The starting design was an 89-residue minibinder with three helices, modelled against the flagellar protein FliJ from Rhodospirillales. All structures and binding effects described here were computed, and none was measured.

Target sequence: MASKRGLPTLIRLHQRVLDEKRRMLAELEQLRAEFDHKILMLDAEIERERLTTTGSAEALRQFTAYLAGARQRRATMQQTIDELAPKIEAAANAVASAFQDVKRYEIAVEMKQRQRKAAEAQAEQADLDEVAIVQHRRRRP

Starting design: MSKKEKKLVKKIIKLIEKILAIKEDMIFNGDNDDELYSKYNNLMEKLIEALSEVDSDEADKKLLKAVDKTHDKEVKKNKKKKKKKKKKK

Structure prediction before any mutation:
């Protein structure tokens, strides 16, 4: 018979693993959001530079040189986001796996408690039936 | 705690350390290593059996705290391993 003393330690162990995997997923998602924001800010910077560029040949050459560098920075940030996607998927799978482990032991605890209550109720009914048999015999003169 | 129960608690902490290390290796190697999965299940059976032998509230409280400490220790080890693998690419 599994002791109820061991079950809290088992659940705590797997809950700690789940919490760590959730933290890892949140960190990766935050990193992706930071790069999404950087791209948004870079796109706004590019538009601002385009709108303020005069039509002189020197200003157009300066904007063209700026734009080439900005596009390269944007491509590097997009590559980082693309590399994060499979890592985020793997972390989400680790969270799901850890969650199933926690549920496995929580369900086992619940089933054990139901079995114990049923056994206690059956034993109490048997005791009550025994008392009734003894009382019936005493009433017979 | 008795000396026998102190030894049991140390055995349980060692089992927890091994289980946590195997779970991290399973993530690194993917889902396809049947040998790791079999080792994990064997360690879990030994852990459940050892936990059933614990017979004091003091040991129970010590084990709950030890789970937290052991997990934190393994998390730090795994972060160091990941940094070394990135540099060795």
């Amino acid at each position: 018979m599994a002791s109820k003393r061991g079950l809290p330690t088992l659940i705590r162990l797997h809950q700690r693993v789940l919490d760590e995997k959730r933290r890892m997923l949140a960190e990766l998602e935050q990193l992706r959001a930071e790069f999404d924001h950087k791209i948004l800010m870079l796109d706004a910077e590019i538009e601002r530079e385009r709108l303020t560029t005069t039509g002189s040949a020197e200003a157009l050459r300066q904007f063209t040189a700026y734009l080439a560098g900005a596009r390269q920075r944007r491509a590097t940030m997009q590559q980082t986001i693309d590399e994060l996607a499979p890592k985020i998927e793997a972390a989400a799978n680790a969270v799901a796996s850890a969650f199933q482990d926690v549920k496995r032991y929580e369900i086992a605890v619940e089933m054990k408690q139901r079995q114990r209550k049923a056994a206690e109720a059956q034993a109490e009914q048997a005791d009550l039936d025994e008392v009734a048999i003894v009382q019936h015999r005493r009433r017979r003169p | 705690m008795s000396k026998k129960e102190k030894k049991l608690v140390k055995k349980i902490i060692k089992l927890i350390e091994k289980i946590l290390a195997i779970k991290e290796d399973m993530i690194f190697n993917g889902d396809n290593d049947d040998e790791l999965y079999s080792k994990y299940n064997n360690l879990m059976e030994k852990l459940i059996e050892a936990l059933s032998e614990v017979d004091s509230d003091e040991a129970d409280k010590k084990l709950l705290k030890a789970v937290d400490k052991t997990h934190d220790k393994e998390v730090k080890k795994n972060k160091k391993k990941k940094k070394k693998k990135k540099k060795k690419k």

The binder lay mainly along the target's N-terminal helix. Its Leu20, Leu47, Ile48, Leu51 and Val67 covered a largely nonpolar strip that included target Leu10 and Leu13. Aspartates on its third helix paired with target Arg5, Arg12 and Arg16, while Lys23 and Glu24 on its first helix paired with target Asp101 and Lys21, respectively. Each trial was built on, and compared with, the best design up to that point, called the working design.

Trial 1 combined I48W and D60E. Ile48, in the binder's second helix, had rested on target Leu10, and Asp60, in the third, had formed a salt bridge with target Arg5. The pair was predicted to boost binding and was carried forward. Trp48 reached target Met1, Ala2 and Tyr105 as well as Leu10, while Glu60 lay against Arg5 and Pro8 without the salt bridge. The large indole ring plausibly buried more surface, but this trial could not apportion the credit.

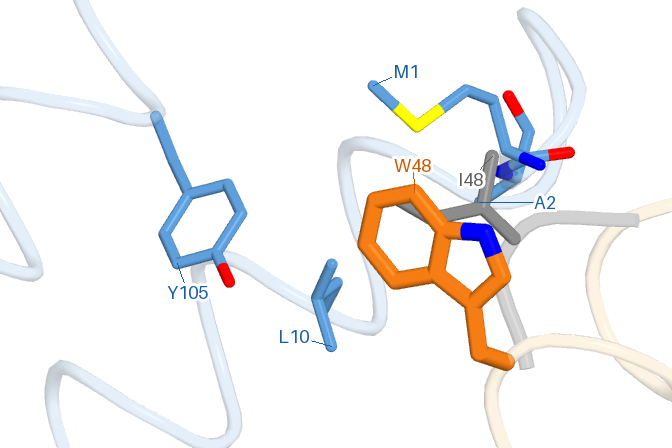
I48W beside target Met1, Ala2, Leu10 and Tyr105, with the old side chain gray, the new one orange and target residues blue. Only one of the repeated predictions is pictured each time, with dashes for its possible hydrogen bonds; the text follows the consensus of the predictions, so the two can differ.

Trial 2 introduced I16E and K86M. Ile16, in the first helix, had grazed target Thr9, whereas Lys86, near the binder's C-terminus, had no lasting partner on the target. Predicted binding diminished sharply, and both were discarded. The variant could not be placed reliably on the target. A charge beside the nonpolar strip was the likelier cause, although neither substitution was tested alone.

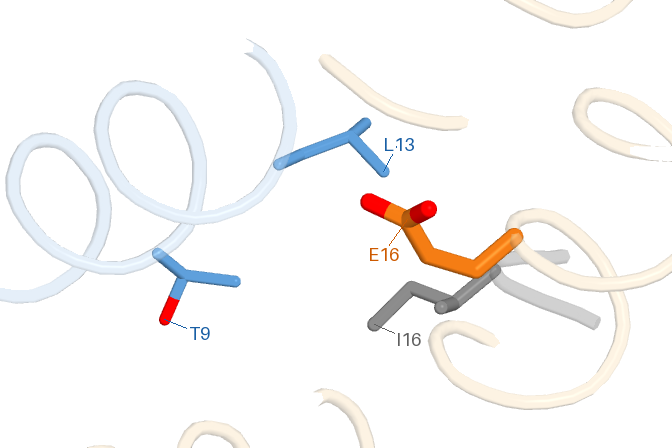
I16E near target Thr9 and Leu13, with the variant overlaid on the earlier pose.

Trial 3 made the substitution E74Q at a third-helix position with no steady target contact. This was predicted to boost binding, and the variant became the working design. Gln74 also stayed clear of the target. Elsewhere, binder Lys23 and Glu24 regained their salt bridges to target Asp101 and Lys21, and binder Lys82 lost one to target Glu27. Any benefit from removing the charge appeared indirect.

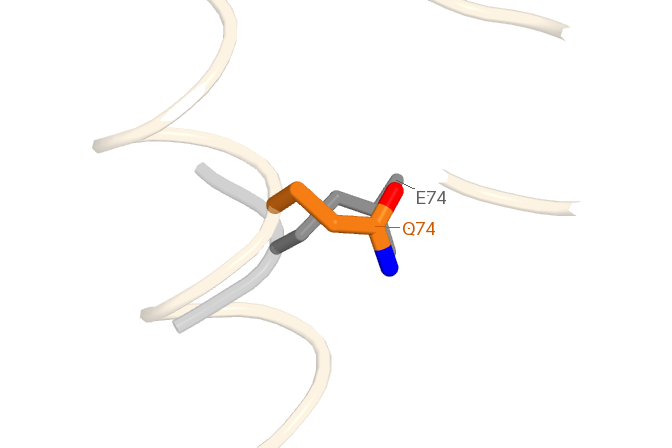
E74Q, with the old binder overlaid on the new pose and no target residue close enough to draw.

Trial 4 tested D68E, lengthening a third-helix side chain that formed salt bridges with target Arg12 and Arg16. Predicted binding was essentially unchanged, so Asp68 stayed. Glu68 kept both bridges, suggesting that the flexible arginines could accommodate either length.

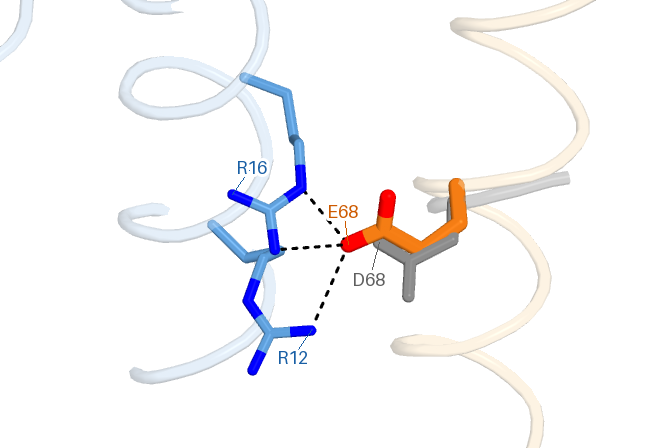
D68E beside target Arg12 and Arg16.

Trial 5 paired K23Y with the reversion E60D. Binder Lys23 had lain against target Val17 and paired with Asp101, and binder Glu60 had touched target Arg5 and Pro8. Together they were predicted to diminish binding greatly and were rejected. No dependable pose emerged. Tyrosine could not form the lysine's salt bridge, and aspartate had less reach than glutamate, so either might have contributed.

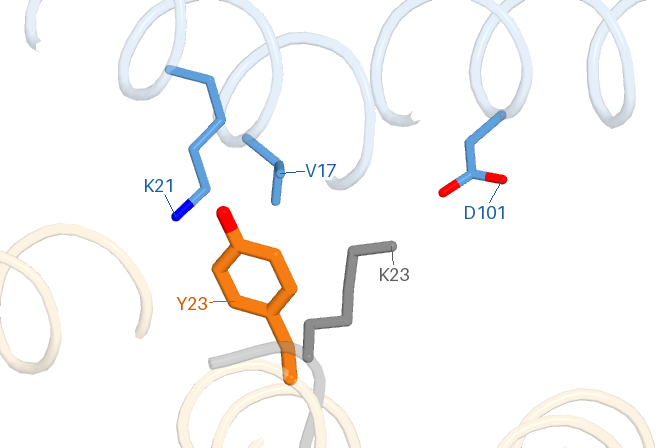
K23Y near target Val17, Lys21 and Asp101, with the variant overlaid on the earlier pose.

In trial 6, W48V accompanied L64Q. Binder Trp48 had contacted target Leu10, Ala108, Val109 and Lys112, and Leu64, in the third helix, had covered target Pro8 and Arg12. The variant was set aside because predicted binding diminished. Val48 touched Tyr105, Ala108 and Val109 but missed Leu10 and Lys112, and Gln64 kept only Arg12. Reduced nonpolar packing at either position may have outweighed new hydrogen bonds from binder Glu60 to target Gly6 and Thr9.

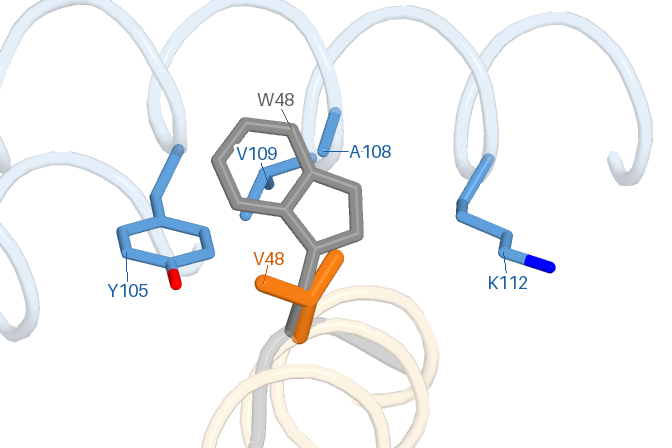
W48V near target Tyr105, Ala108, Val109 and Lys112, with the old binder overlaid on the new pose.

Trial 7 placed L47E in the second helix, where the leucine had only brushed target Leu10 and Leu13. A large drop in binding was predicted, and Leu47 was retained. The variant had no reliable binding position. Although the original contact was light, a carboxylate among these leucines would probably be costly to bury and might also disturb the binder's own core.

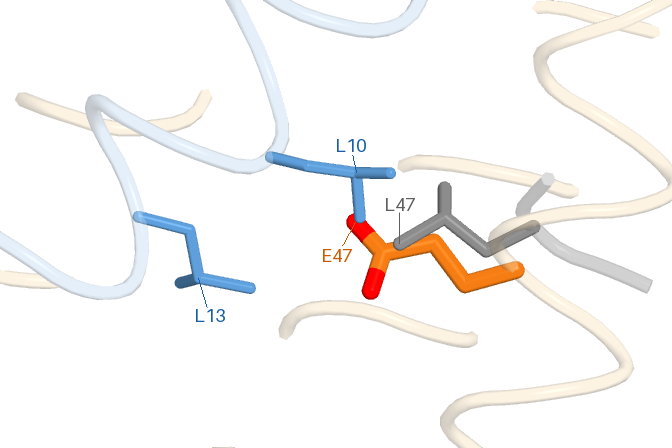
L47E beside target Leu10 and Leu13.

Trial 8 examined F28Y, adding a hydroxyl to a first-helix ring that had no consistent contact with the target. The substitution was predicted to boost binding and joined the working design. Tyr28 settled against target Ala94, and binder His71 gained a hydrogen bond to target Glu20 while losing one to the Arg16 backbone. Tyrosine may have suited this edge of the interface because its ring could pack while its polar tip tolerated water.

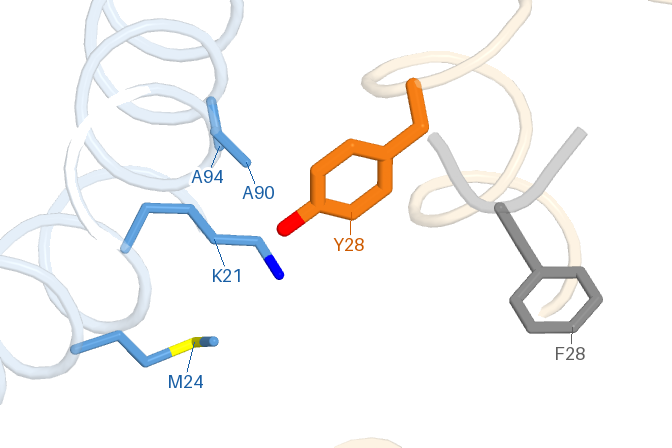
F28Y near target Lys21, Met24, Ala90 and Ala94, with the old binder overlaid on the new pose.

Trial 9 returned to binder Asp68, still paired with target Arg12 and Arg16, with D68Y. The prediction showed little change in binding, and the substitution was not adopted. Tyr68 lay against Arg16 and formed neither salt bridge. Since aspartate, glutamate and tyrosine all fared similarly, the charge here seemed dispensable, perhaps because ring packing could compensate.

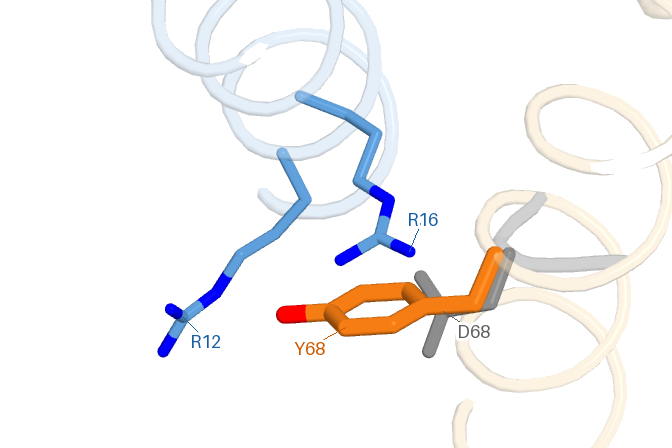
D68Y beside target Arg12 and Arg16.

Trial 10 removed a hydroxyl from the second helix through Y40F. Tyr40 had made marginal contact with target His14 and Asp101. This was predicted to diminish binding severely, so the tyrosine remained. Phe40 had no steady target contact, and the salt bridges from binder Lys23 and Glu24 disappeared. The hydroxyl may have supported this polar region, though its faint contacts did not explain the size of the loss.

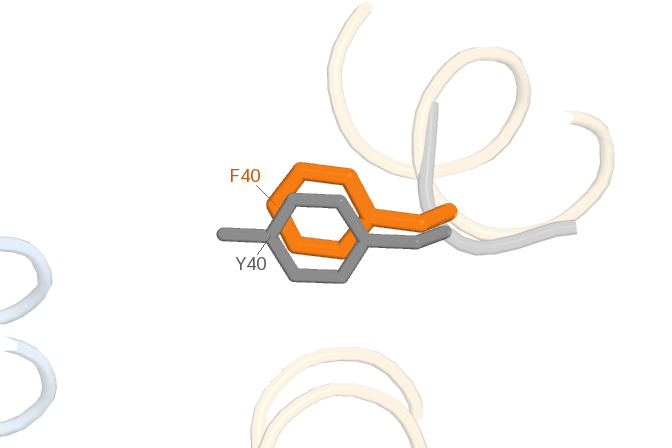
Y40F, with the old binder overlaid on the new pose and no target residue close enough to draw.

Trial 11 applied K23T alone to the binder lysine that touched target Val17 and paired with Asp101. Predicted binding diminished, and Lys23 was kept. Thr23 touched target Lys21 instead, binder Glu24 lost its salt bridge, and binder Ile27 and Tyr28 moved from target Ala94 to Met24. A long, positive side chain probably helped hold the first helix in place.

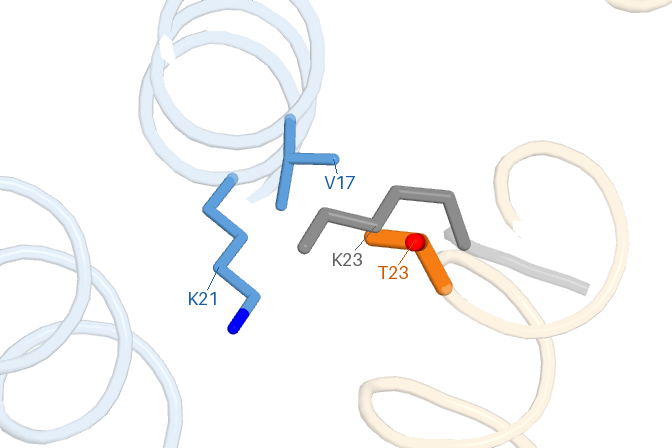
K23T near target Val17 and Lys21, with the old binder overlaid on the new pose.

Trial 12 joined I27M to D72L. Ile27, in the first helix, had rested on target Ala94, and Asp72, in the third, had paired with target Arg16. The combination was predicted to diminish binding and was dropped. Met27 contacted both Ala94 and Lys21, but Leu72 found no stable partner, and binder Tyr28 left Ala94. Either the lost ion pair or the altered packing could have been responsible.

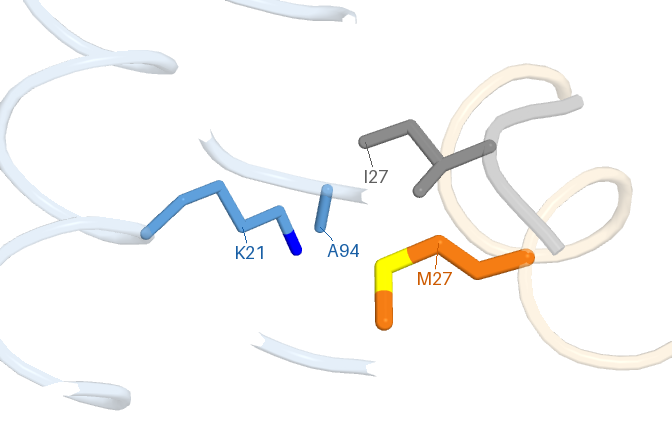
I27M near target Lys21 and Ala94, with the old binder overlaid on the new pose.

Trial 13 tested V75T where the binder's third helix leaned on target Glu20. Despite the similar shapes of the two residues, predicted binding fell steeply, and Val75 stayed. Thr75 hydrogen-bonded to Glu20, while the distant binder Trp48 lost contact with target Ala108 and Val109. The new bond may have gained little over bonding with water while shifting the pose unfavorably.

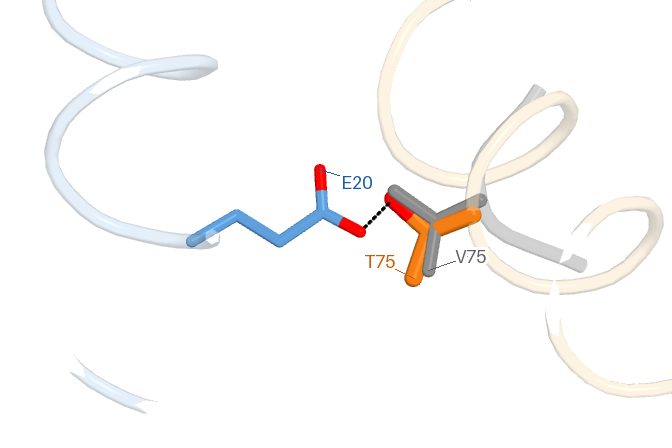
V75T beside target Glu20.

In trial 14, L63M replaced a third-helix leucine that sat against target Thr9. It was predicted to diminish binding and was not kept. Met63 still touched Thr9, but binder Ile27 and Tyr28 lost target Ala94. The more flexible methionine may have seated the helices less firmly, although the local contacts offered no clear explanation.

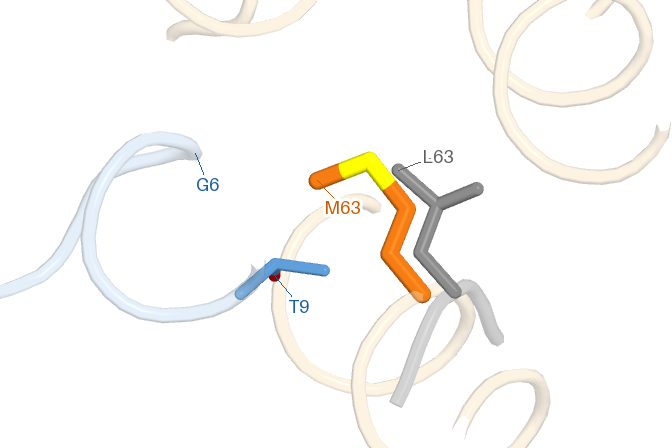
L63M beside target Gly6 and Thr9.

Trial 15 enlarged the neighboring binder residue with L64F. Leu64 had covered target Pro8, Thr9 and Arg12. Binding was predicted to stay about the same, leaving the working design as it was. Phe64 covered the same residues, suggesting that this surface accepted a larger nonpolar group without rewarding it.

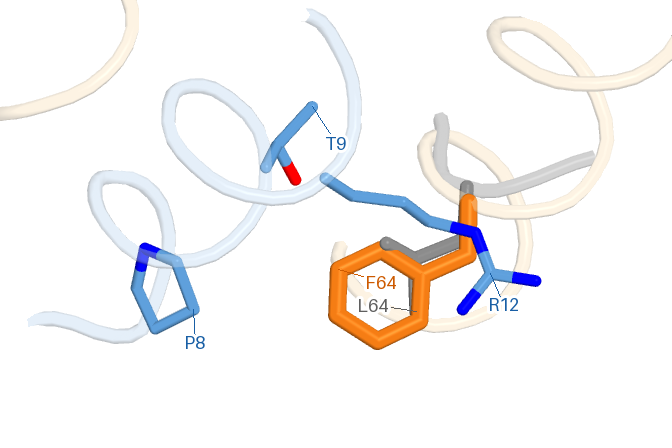
L64F beside target Pro8, Thr9 and Arg12.

Trial 16 isolated E60D, shortening the binder glutamate that lay against target Arg5. This reversion was predicted to diminish binding markedly and was rejected. Asp60 restored the salt bridge to Arg5, but the backbone hydrogen bond from binder Asp55 to Arg5 was lost, as were the links from binder Tyr28 to target Ala94 and from binder His71 to target Glu20. Glutamate's length apparently suited the overall pose better. The result implied that D60E had contributed in trial 1, and that E60D might alone have accounted for trial 5.

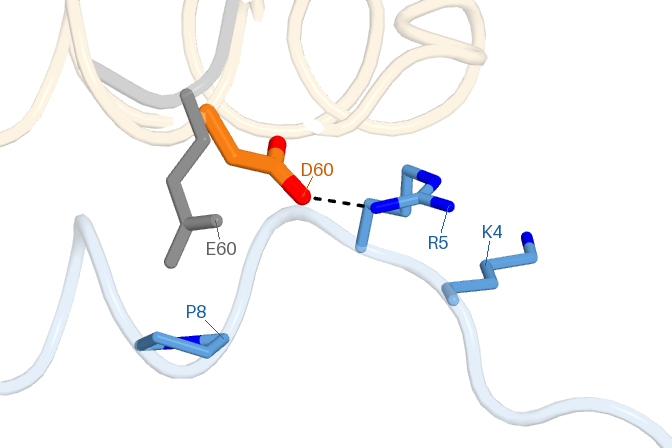
E60D beside target Lys4, Arg5 and Pro8.

Trial 17 introduced L20D in the first helix, where the leucine had been in contact with target Leu13. Predicted binding diminished drastically, so Leu20 was retained. The variant had no trustworthy pose. Aspartate probably both removed hydrophobic packing and pressed a charge against the nonpolar strip, echoing L47E.

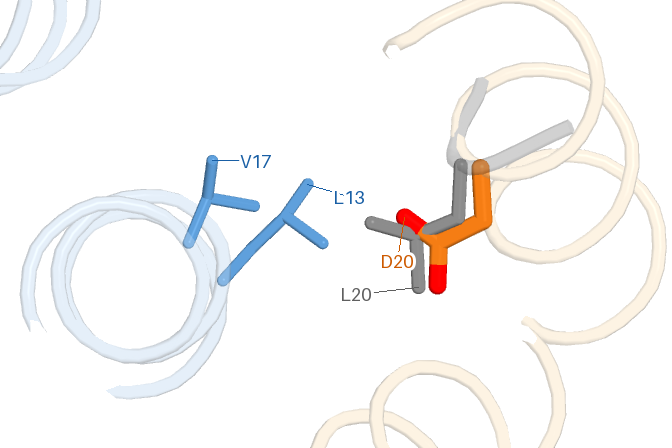
L20D near target Leu13 and Val17, with the variant overlaid on the earlier pose.

Trial 18 made the substitution L51I in the second helix. Leu51 had covered target Gly6, Thr9 and Leu10, and formed a backbone hydrogen bond with Ser3. No appreciable change in binding was predicted, and the leucine stayed. Ile51 preserved the packing without the Ser3 bond, suggesting that nonpolar bulk mattered more here than branching.

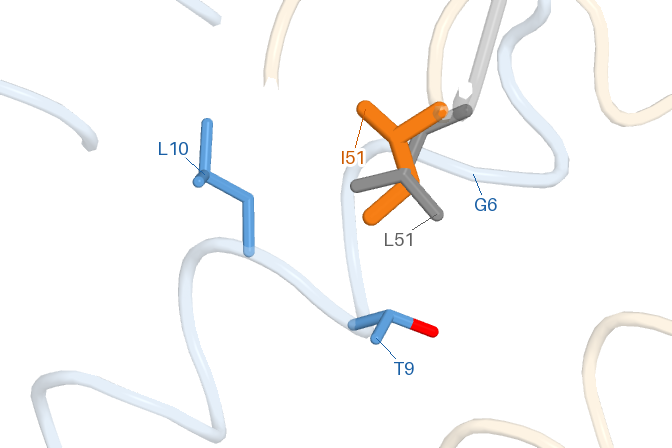
L51I beside target Gly6, Thr9 and Leu10.

Trial 19 tried Y37W at a second-helix position that had no persistent target contact. Predicted binding remained level, and the substitution was not taken up. Trp37 likewise failed to engage the target, so the larger ring evidently added nothing to the interface.

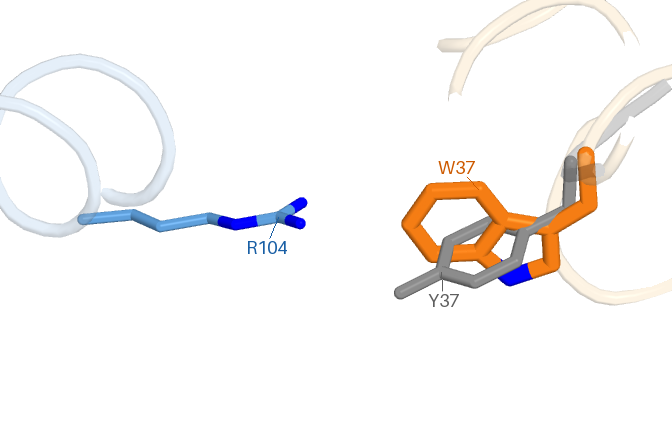
Y37W near target Arg104.

The best design overall was that of trial 8, carrying F28Y, I48W, D60E and E74Q. It had a confidently modelled interface and was predicted to bind far better than the starting design.

Final design: MSKKEKKLVKKIIKLIEKILAIKEDMIYNGDNDDELYSKYNNLMEKLWEALSEVDSDEAEKKLLKAVDKTHDKQVKKNKKKKKKKKKKK

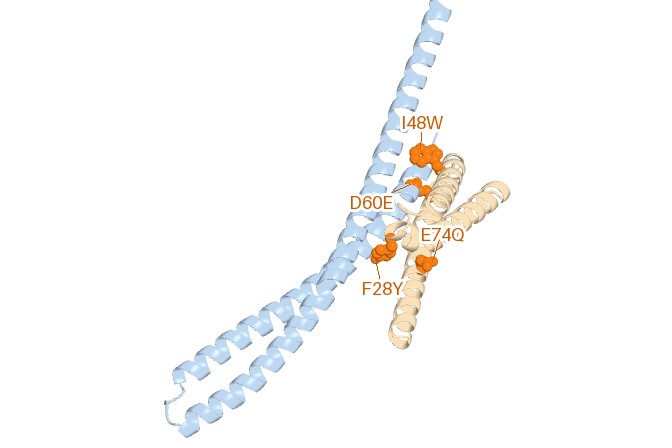
The final complex, with the target pale blue, the binder pale orange and side chains that differ from the start shown as orange spheres.

Overall, the predictions favored a binder that covered target Leu10, Leu13 and their neighbors with nonpolar side chains. Leucines suited binder positions 20, 47 and 63, position 51 accepted leucine or isoleucine, and position 64 accepted leucine or phenylalanine. Tryptophan at binder position 48 spanned target Leu10 and the stretch from Tyr105 to Lys112, although its contribution was never isolated. Around this core, the predictions favored binder Lys23 opposite target Asp101, Tyr28 against Ala94, Glu60 along Arg5 and Val75 against Glu20. They also preferred tyrosine at binder position 40 and glutamine at position 74, despite little or no direct contact, while positions 37 and 68 were tolerant.

The changes most clearly disfavored were acidic residues against the nonpolar strip, shorter side chains at binder positions 23 and 60, removal of the Tyr40 hydroxyl and addition of one at position 75. A new salt bridge or hydrogen bond did not by itself improve predicted binding, and was best judged by what happened to the rest of the interface.